Mutational analysis of a computed three-helix minibinder against the GspF surface

A flat protein surface that mixes greasy and acidic residues poses a double problem: a binder must cover exposed aromatic rings with nonpolar side chains while giving nearby carboxylates a partner of opposite charge or suitable polarity. The target here, the general secretion pathway protein GspF from a Gammaproteobacteria bacterium, presents such a surface. Every structure and outcome below was calculated, not measured, and whether any of these designs binds in reality is unknown.

Target sequence, GspF: MMKRPATLEKYIDLVEQALFEVEELRFSVEFDEEFMEGALNFVDILEQQLTDLLSSLKEDRYEFGNEDLPFMTIVKGQSNLILPFKGLLNLINNTHRKGLETAAE

Starting binder, 77 residues: SKDMKRFLQWQLKIAQALVEEVPSFKKKYENLAAKIRDYIEFAEDGEEAEKEFRELLAQAYELADEMVKEKARLEAQ

The predicted pose of the binder on its target:
Amino acid sequence: MMKRPATLEKYIDLVEQALFEVEELRFSVEFDEEFMEGALNFVDILEQQLTDLLSSLKEDRYEFGNEDLPFMTIVKGQSNLILPFKGLLNLINNTHRKGLETAAE
Amino acid sequence: SKDMKRFLQWQLKIAQALVEEVPSFKKKYENLAAKIRDYIEFAEDGEEAEKEFRELLAQAYELADEMVKEKARLEAQ
């Protein structure tokens, strides 16, 4: 998960993978109500923010930038116990800020 | 049973993320991961499978708790 994607298509794949992880997180919250009630609040927000990013990428409206993507607030606020795919989210954010791998060289 | 397998797979993902912060637990993680993967592949529905699920889940929670405590100890050094 360290190397940034070299193509826009691979970047889209990473965002789709993150949405899959969000769905697995949502299932887990619903399965174990004792530990995860608070996570339901950020799960909806995270899903929406990733969906918006995905839409922008697929609709050719996306622009790289030098600021963190909106979901980084959630990433910084949660432990690996609650959010075990922070590495993927960090990779997506680094790609946003640094561009595709071939473009960065 | 499919829901139990899916939930254990998620617990394995949590343990994997935690062990990267606490490498001394790598072998304990690998042992539990092997048991969980075996359960996911081979467990059938029934009372015995539900009992094994609860035992594996308890082990996963204990491992996660141990890793969180060890991370806190290392950060205090």

The target site combined a helical stretch bearing E21, E24, L25, F27, S28, F31, F35 and M36 with the loop residue D32 and a second loop running from N80 to F85. The binder met it mainly through its first helix. There, W10 lay across target E24, L25, S28, P84 and F85; F7 covered S28, F31 and D32; and D3 lay against F27 and F31. R6 and K13 formed salt bridges with target E24 and E21, respectively. I14 and A17 faced the second loop, where binder E21 hydrogen-bonded to N80. From the third helix, F53 touched F31 and Y61 hydrogen-bonded to D32. Each step below was compared with the best design so far.

Step 1 combined F7I and A17Q, both on the first helix. The pair was computed to be unfavorable, and the starting design was kept. I7 still touched S28 and F31 and gained F27, but lost the contact with D32. Q17 hydrogen-bonded to the backbone of target L83 and kept P84, while giving up N80. D3 also lost F31, and K13 its packing on target E21. Isoleucine lacks the flat aromatic face of phenylalanine, which may have mattered, but the two mutations were not separated.

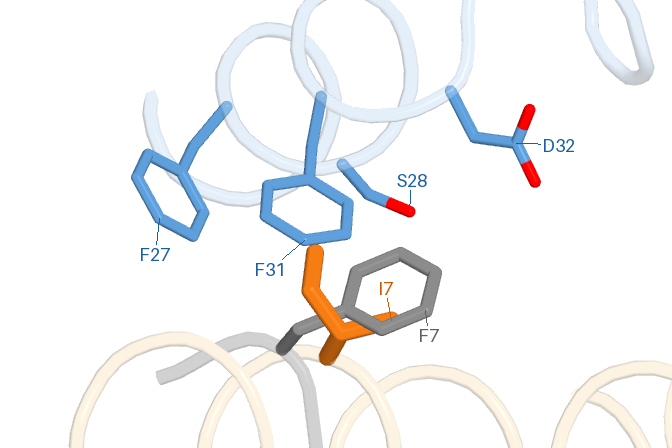
Close-up of F7I, with the old side chain in gray, the new one in orange and target residues F27, S28, F31 and D32 in blue. Only one of the repeated predictions is pictured each time, with dashes for its possible hydrogen bonds; a bond that most other predictions lack is treated as absent in the text.

Step 2 paired W10L with I14Q, one helical turn apart. The calculation strongly disfavored the combination, so it was not carried forward. Before the change, W10 spanned the helix and the second loop, and I14 packed on L81 and P84. The model gave no reliable placement for the new side chains, so their contacts cannot be compared. A likely factor is the loss of nonpolar surface at both positions, since leucine is smaller than tryptophan and glutamine is polar.

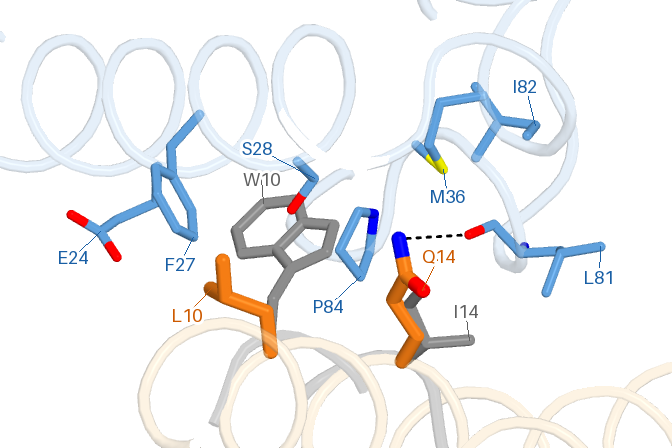
Close-up of W10L and I14Q, with target residues E24, F27, S28, M36, L81, I82 and P84.

Step 3 joined W10T to E21Y, the latter near the far end of the first helix. A large negative effect was predicted, and the best design so far stayed unchanged. The original tryptophan had broad contact with the target, and binder E21 had its hydrogen bond to N80. Again the variant's placement was too uncertain to read contacts from. Threonine is far too small to replace the indole surface, a plausible contributor, although the share due to E21Y is unknown.

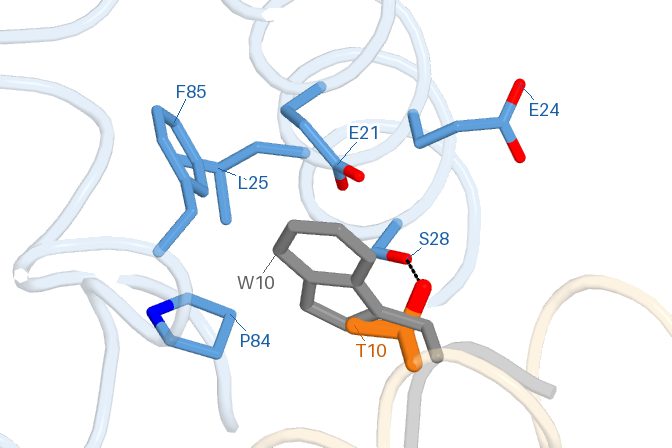
Close-up of W10T, with target residues E21, E24, L25, S28, P84 and F85.

Step 4 tested L18W alone, on the part of the first helix facing the second loop. It was expected to hurt, and L18 was retained. Leucine had made only marginal contact with N80 and L81; tryptophan packed on both, and V68 on the third helix gained a contact with L81. The added contacts therefore do not explain the result. The bulk of the indole may have carried a cost that a contact list does not show.

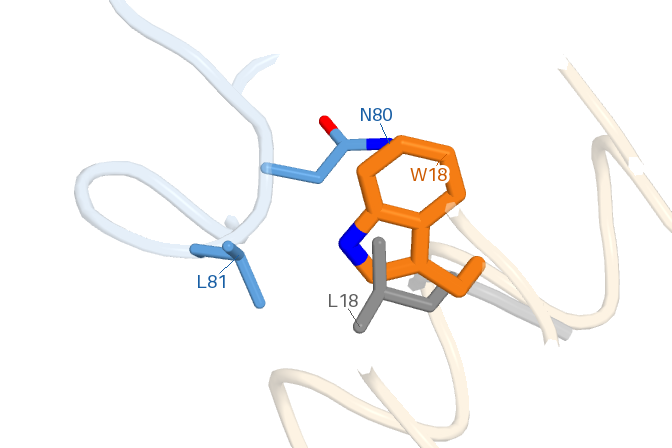
Close-up of L18W, with target residues N80 and L81.

Step 5 brought together A17S and E21D, a small polar substitution and a shortened acid. The predicted effect was negative, and neither mutation was kept. A17 had packed on N80 and P84, whereas S17 kept only P84. Binder E21 had hydrogen-bonded to N80, whereas D21 was left with little more than a glancing contact. The shorter aspartate side chain probably reached N80 less well, but the separate contributions remain unresolved.

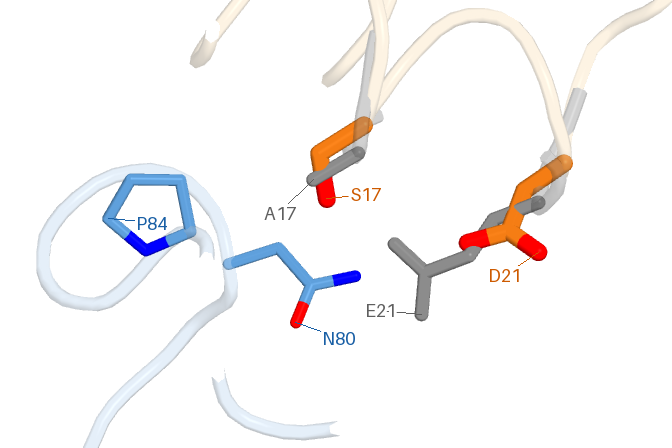
Close-up of A17S and E21D, with target residues N80 and P84.

Step 6 changed a single residue, R6L, near the start of the first helix. The calculation disfavored it by a wide margin, and arginine stayed. R6 had formed a salt bridge with target E24 while also packing on F27. No dependable pose was obtained for L6. Leucine carries no charge and cannot replace the salt bridge, which offers a simple probable reason for the loss beside an acidic residue.

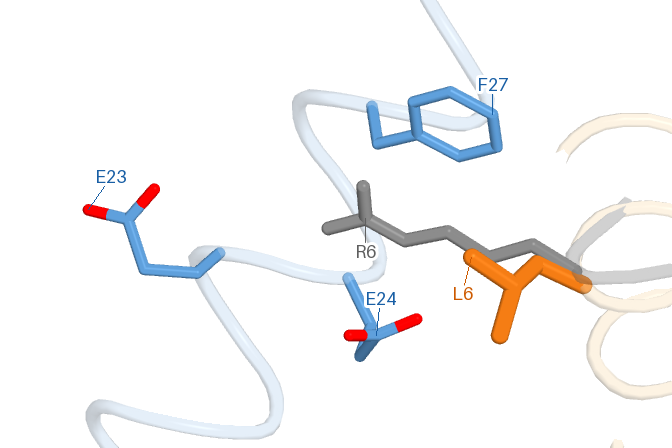
Close-up of R6L, with target residues E23, E24 and F27.

Step 7 introduced M4Q, also near the start of the first helix. It was computed to be strongly favorable, and Q4 was carried into the best design so far. M4 had only grazed target F31, whereas Q4 packed against it. Glutamine's polarity may suit this edge of the interface better than methionine, but one improved contact hardly accounts for so large a predicted gain.

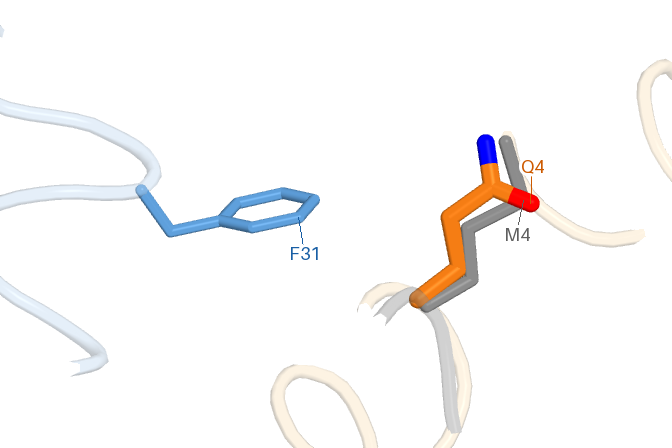
Close-up of M4Q, with target residue F31.

Step 8 returned to position 10 with W10F, now in the Q4 background. This was expected to hurt, and W10 was kept. F10 still packed on E24, L25, S28 and P84 and gained M36, but it lost F85; I14 also gained M36. Phenylalanine preserves aromaticity yet offers less surface than tryptophan, so reduced size is a reasonable explanation for the loss.

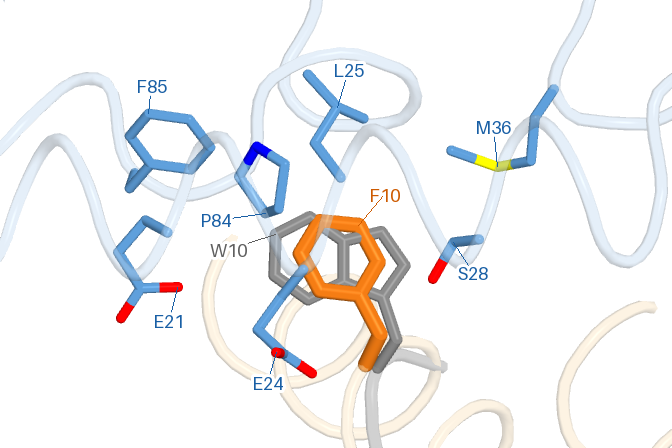
Close-up of W10F, with target residues E21, E24, L25, S28, M36, P84 and F85.

Step 9 examined K35R on the second helix. The predicted effect was essentially neutral, and the mutation was not adopted. Neither lysine nor arginine held a steady contact with the target. The substitution also preserved the positive charge, so a negligible change agrees with both the location and the chemistry.

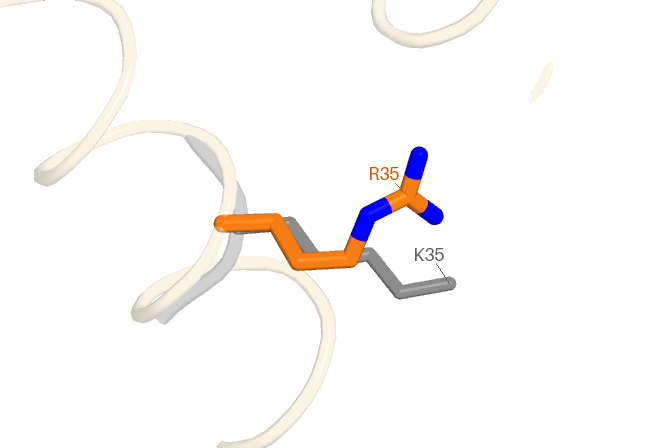
Close-up of K35R, with no target residue near enough to be drawn.

Step 10 replaced an aromatic residue on the third helix through Y61V. A large unfavorable effect was computed, and Y61 remained. Tyrosine had hydrogen-bonded to D32 and packed on F35; valine kept no steady target contact, and Q4 lost its packing on F31. Valine has neither a hydroxyl group nor a ring, so it could supply neither kind of interaction, which probably explains much of the loss.

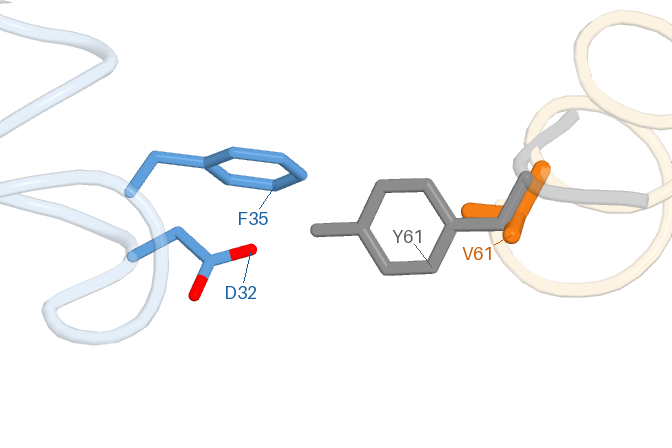
Close-up of Y61V, with target residues D32 and F35.

Step 11 truncated two side chains together, L18A and E21A. The calculation placed this pair far below the best design so far, which was left as it was. In that design L18 packed on N80 and L81, but A18 only brushed L81. Binder E21 lost its hydrogen bond to N80, with A21 making no steady contact, and K13 lost its packing on target E21. Alanine is small and nonpolar, so both the nonpolar cover and the polar partner were reduced; which mattered more cannot be told.

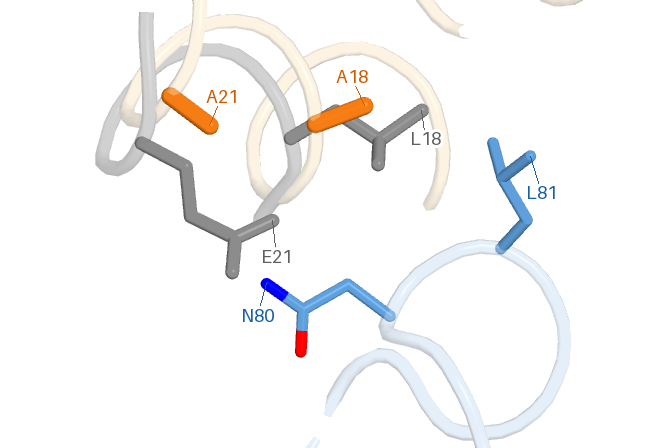
Close-up of L18A and E21A, with target residues N80 and L81.

Step 12 put D3V at the start of the first helix together with L18T farther along it. The pair was strongly disfavored, and both original residues were kept. V3 retained the contacts of D3 with F27 and F31, so the contact list shows no local reason for a loss there. T18, by contrast, made only weak contact with N80 and L81, and Q4 lost F31. Threonine's smaller, more polar side chain may have covered the loop less well, though D3V cannot be excluded as a cause.

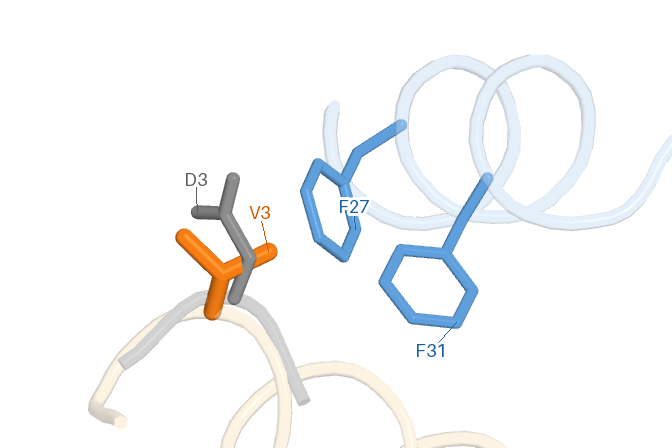
Close-up of D3V, with target residues F27 and F31.

Step 13 combined F7Y with I14V, both on the target-facing side of the first helix. The predicted effect was positive, and both mutations entered the best design so far. Y7 touched the same S28, F31 and D32 as F7, and V14 the same L81 and P84 as I14. The contacts therefore do not account for the gain. Tyrosine's added hydroxyl may suit the polar S28 and D32 while its ring still covers F31, but the credit cannot be divided between the two mutations.

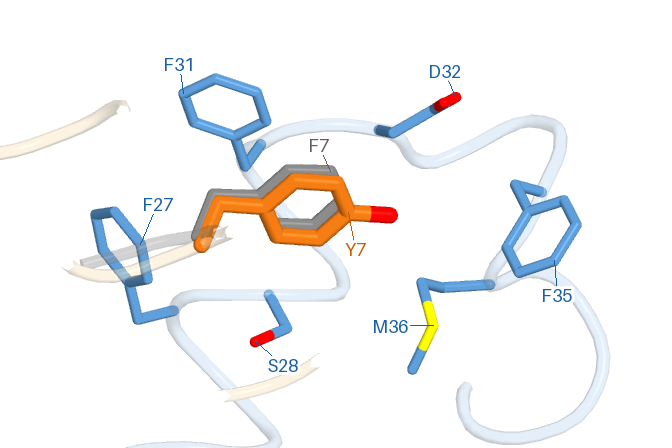
Close-up of F7Y, with target residues F27, S28, F31, D32, F35 and M36.

Step 14 altered neighboring residues, R6P and Y7A. It was expected to hurt badly, and R6 and Y7 were retained. P6 kept F27 but lost the salt bridge with E24. A7 kept only F31, losing S28 and D32, and Q4 also lost F31. Proline cannot carry arginine's charge and tends to disrupt helices, while alanine has no ring; either change could have contributed.

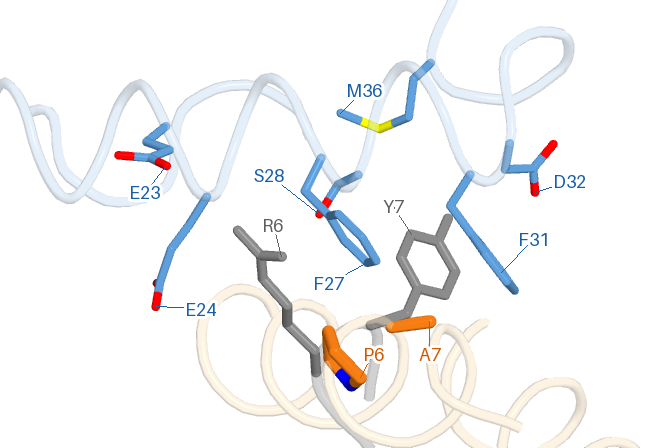
Close-up of Y7A and R6P, with target residues E23, E24, F27, S28, F31, D32 and M36.

Step 15 paired Y7E with K13I. A strongly negative effect was predicted, and the best design so far was unchanged. Y7 had packed on S28, F31 and D32, while K13 had packed on target E21 and P84 and formed a salt bridge with that same glutamate. The model did not place the variant with confidence. Glutamate would bring negative charge toward D32, and isoleucine would remove the positive partner of E21, so charge mismatch is a sensible inference for the pair.

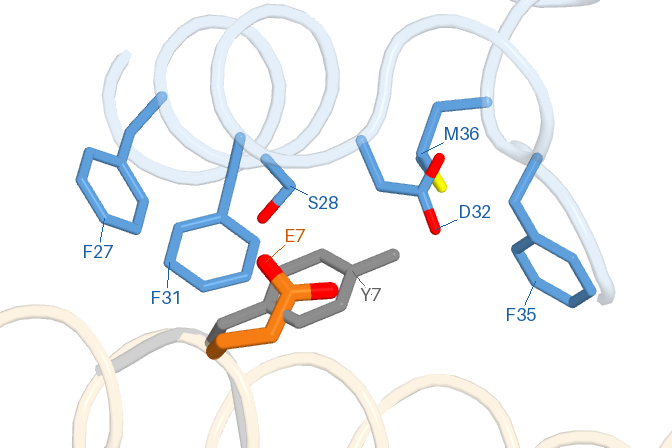
Close-up of Y7E, with the variant laid onto the earlier design's pose and target residues F27, S28, F31, D32, F35 and M36.

Step 16 coupled D3E with Y7F, the second restoring phenylalanine at position 7. The combination was computed to be unfavorable, and D3 and Y7 stayed. E3 kept F27 and F31, and F7 kept S28, F31 and D32, so the listed contacts offer no explanation. Loss of the tyrosine hydroxyl is a possible cause, in keeping with step 13, but the longer acid at position 3 may also have contributed.

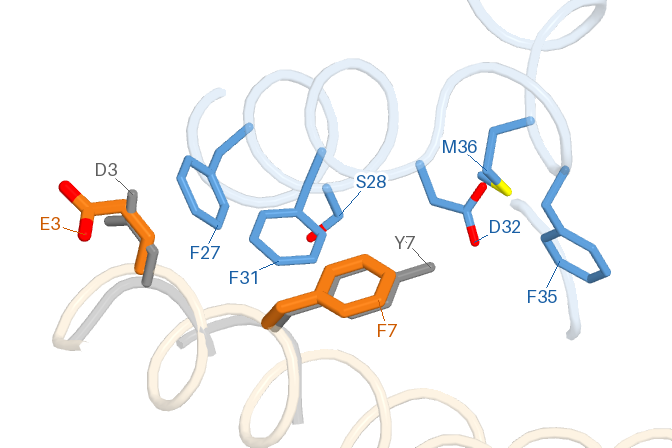
Close-up of Y7F and D3E, with target residues F27, S28, F31, D32, F35 and M36.

Step 17 tested W10L by itself. The calculation disfavored it heavily, and W10 was retained. Tryptophan had packed on E24, L25, S28, M36, P84 and F85; leucine reached only E24 and F27. Y7 gained F27, but K13 lost its packing on target E21 and P84. Leucine's smaller, non-aromatic side chain probably could not cover the surface that tryptophan spanned.

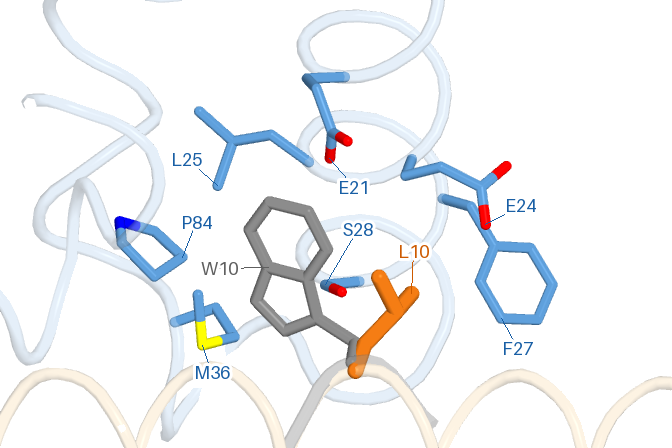
Close-up of W10L, with target residues E21, E24, L25, F27, S28, M36 and P84.

The overall best was the design from step 13, carrying M4Q, F7Y and I14V. It was predicted to be far better than the starting design, with a confidently modelled interface.

Final binder sequence: SKDQKRYLQWQLKVAQALVEEVPSFKKKYENLAAKIRDYIEFAEDGEEAEKEFRELLAQAYELADEMVKEKARLEAQ

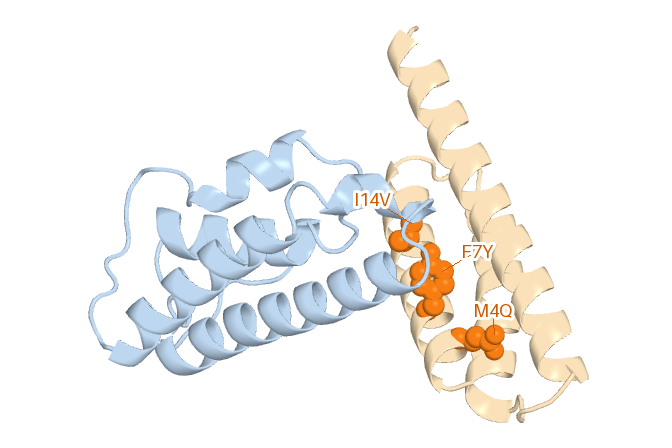
The whole final complex, with the target in pale blue, the binder in pale orange and the side chains that differ from the start shown as orange spheres.

Taken together, the predictions favor a binder whose first helix carries most of the interface. Position 10 gave the clearest lesson: tryptophan was preferred to phenylalanine and, by a wider margin, to leucine, each tested alone, so a large aromatic surface is favored between the target helix and the second loop. Position 6 favors a positive side chain opposite target E24, since R6L alone was predicted to be costly. K13 plays a similar part opposite target E21, although its replacement was tested only alongside Y7E.

At position 4, glutamine was strongly favored over methionine beside F31. Position 7 appears to want an aromatic ring, perhaps with a hydroxyl group, near S28, F31 and D32; all its variants were paired, so this remains provisional. Y61 is better supported, because valine alone removed its contacts with D32 and F35 and was strongly disfavored. Facing the second loop, leucine is the preferred size at position 18: tryptophan alone was unfavorable, and the smaller alanine and threonine fared badly in pairs. Valine at 14, alanine at 17 and glutamate at 21 belong to the best design, but their individual value was not isolated.

The predictions therefore advise against shrinking W10, removing the positive charge of R6 or stripping Y61 of its ring and hydroxyl. They also counsel caution about placing negative charge near D32, and about judging a mutation by contacts alone: L18W gained contacts yet was disfavored, while F7Y with I14V was favored with its listed contacts unchanged.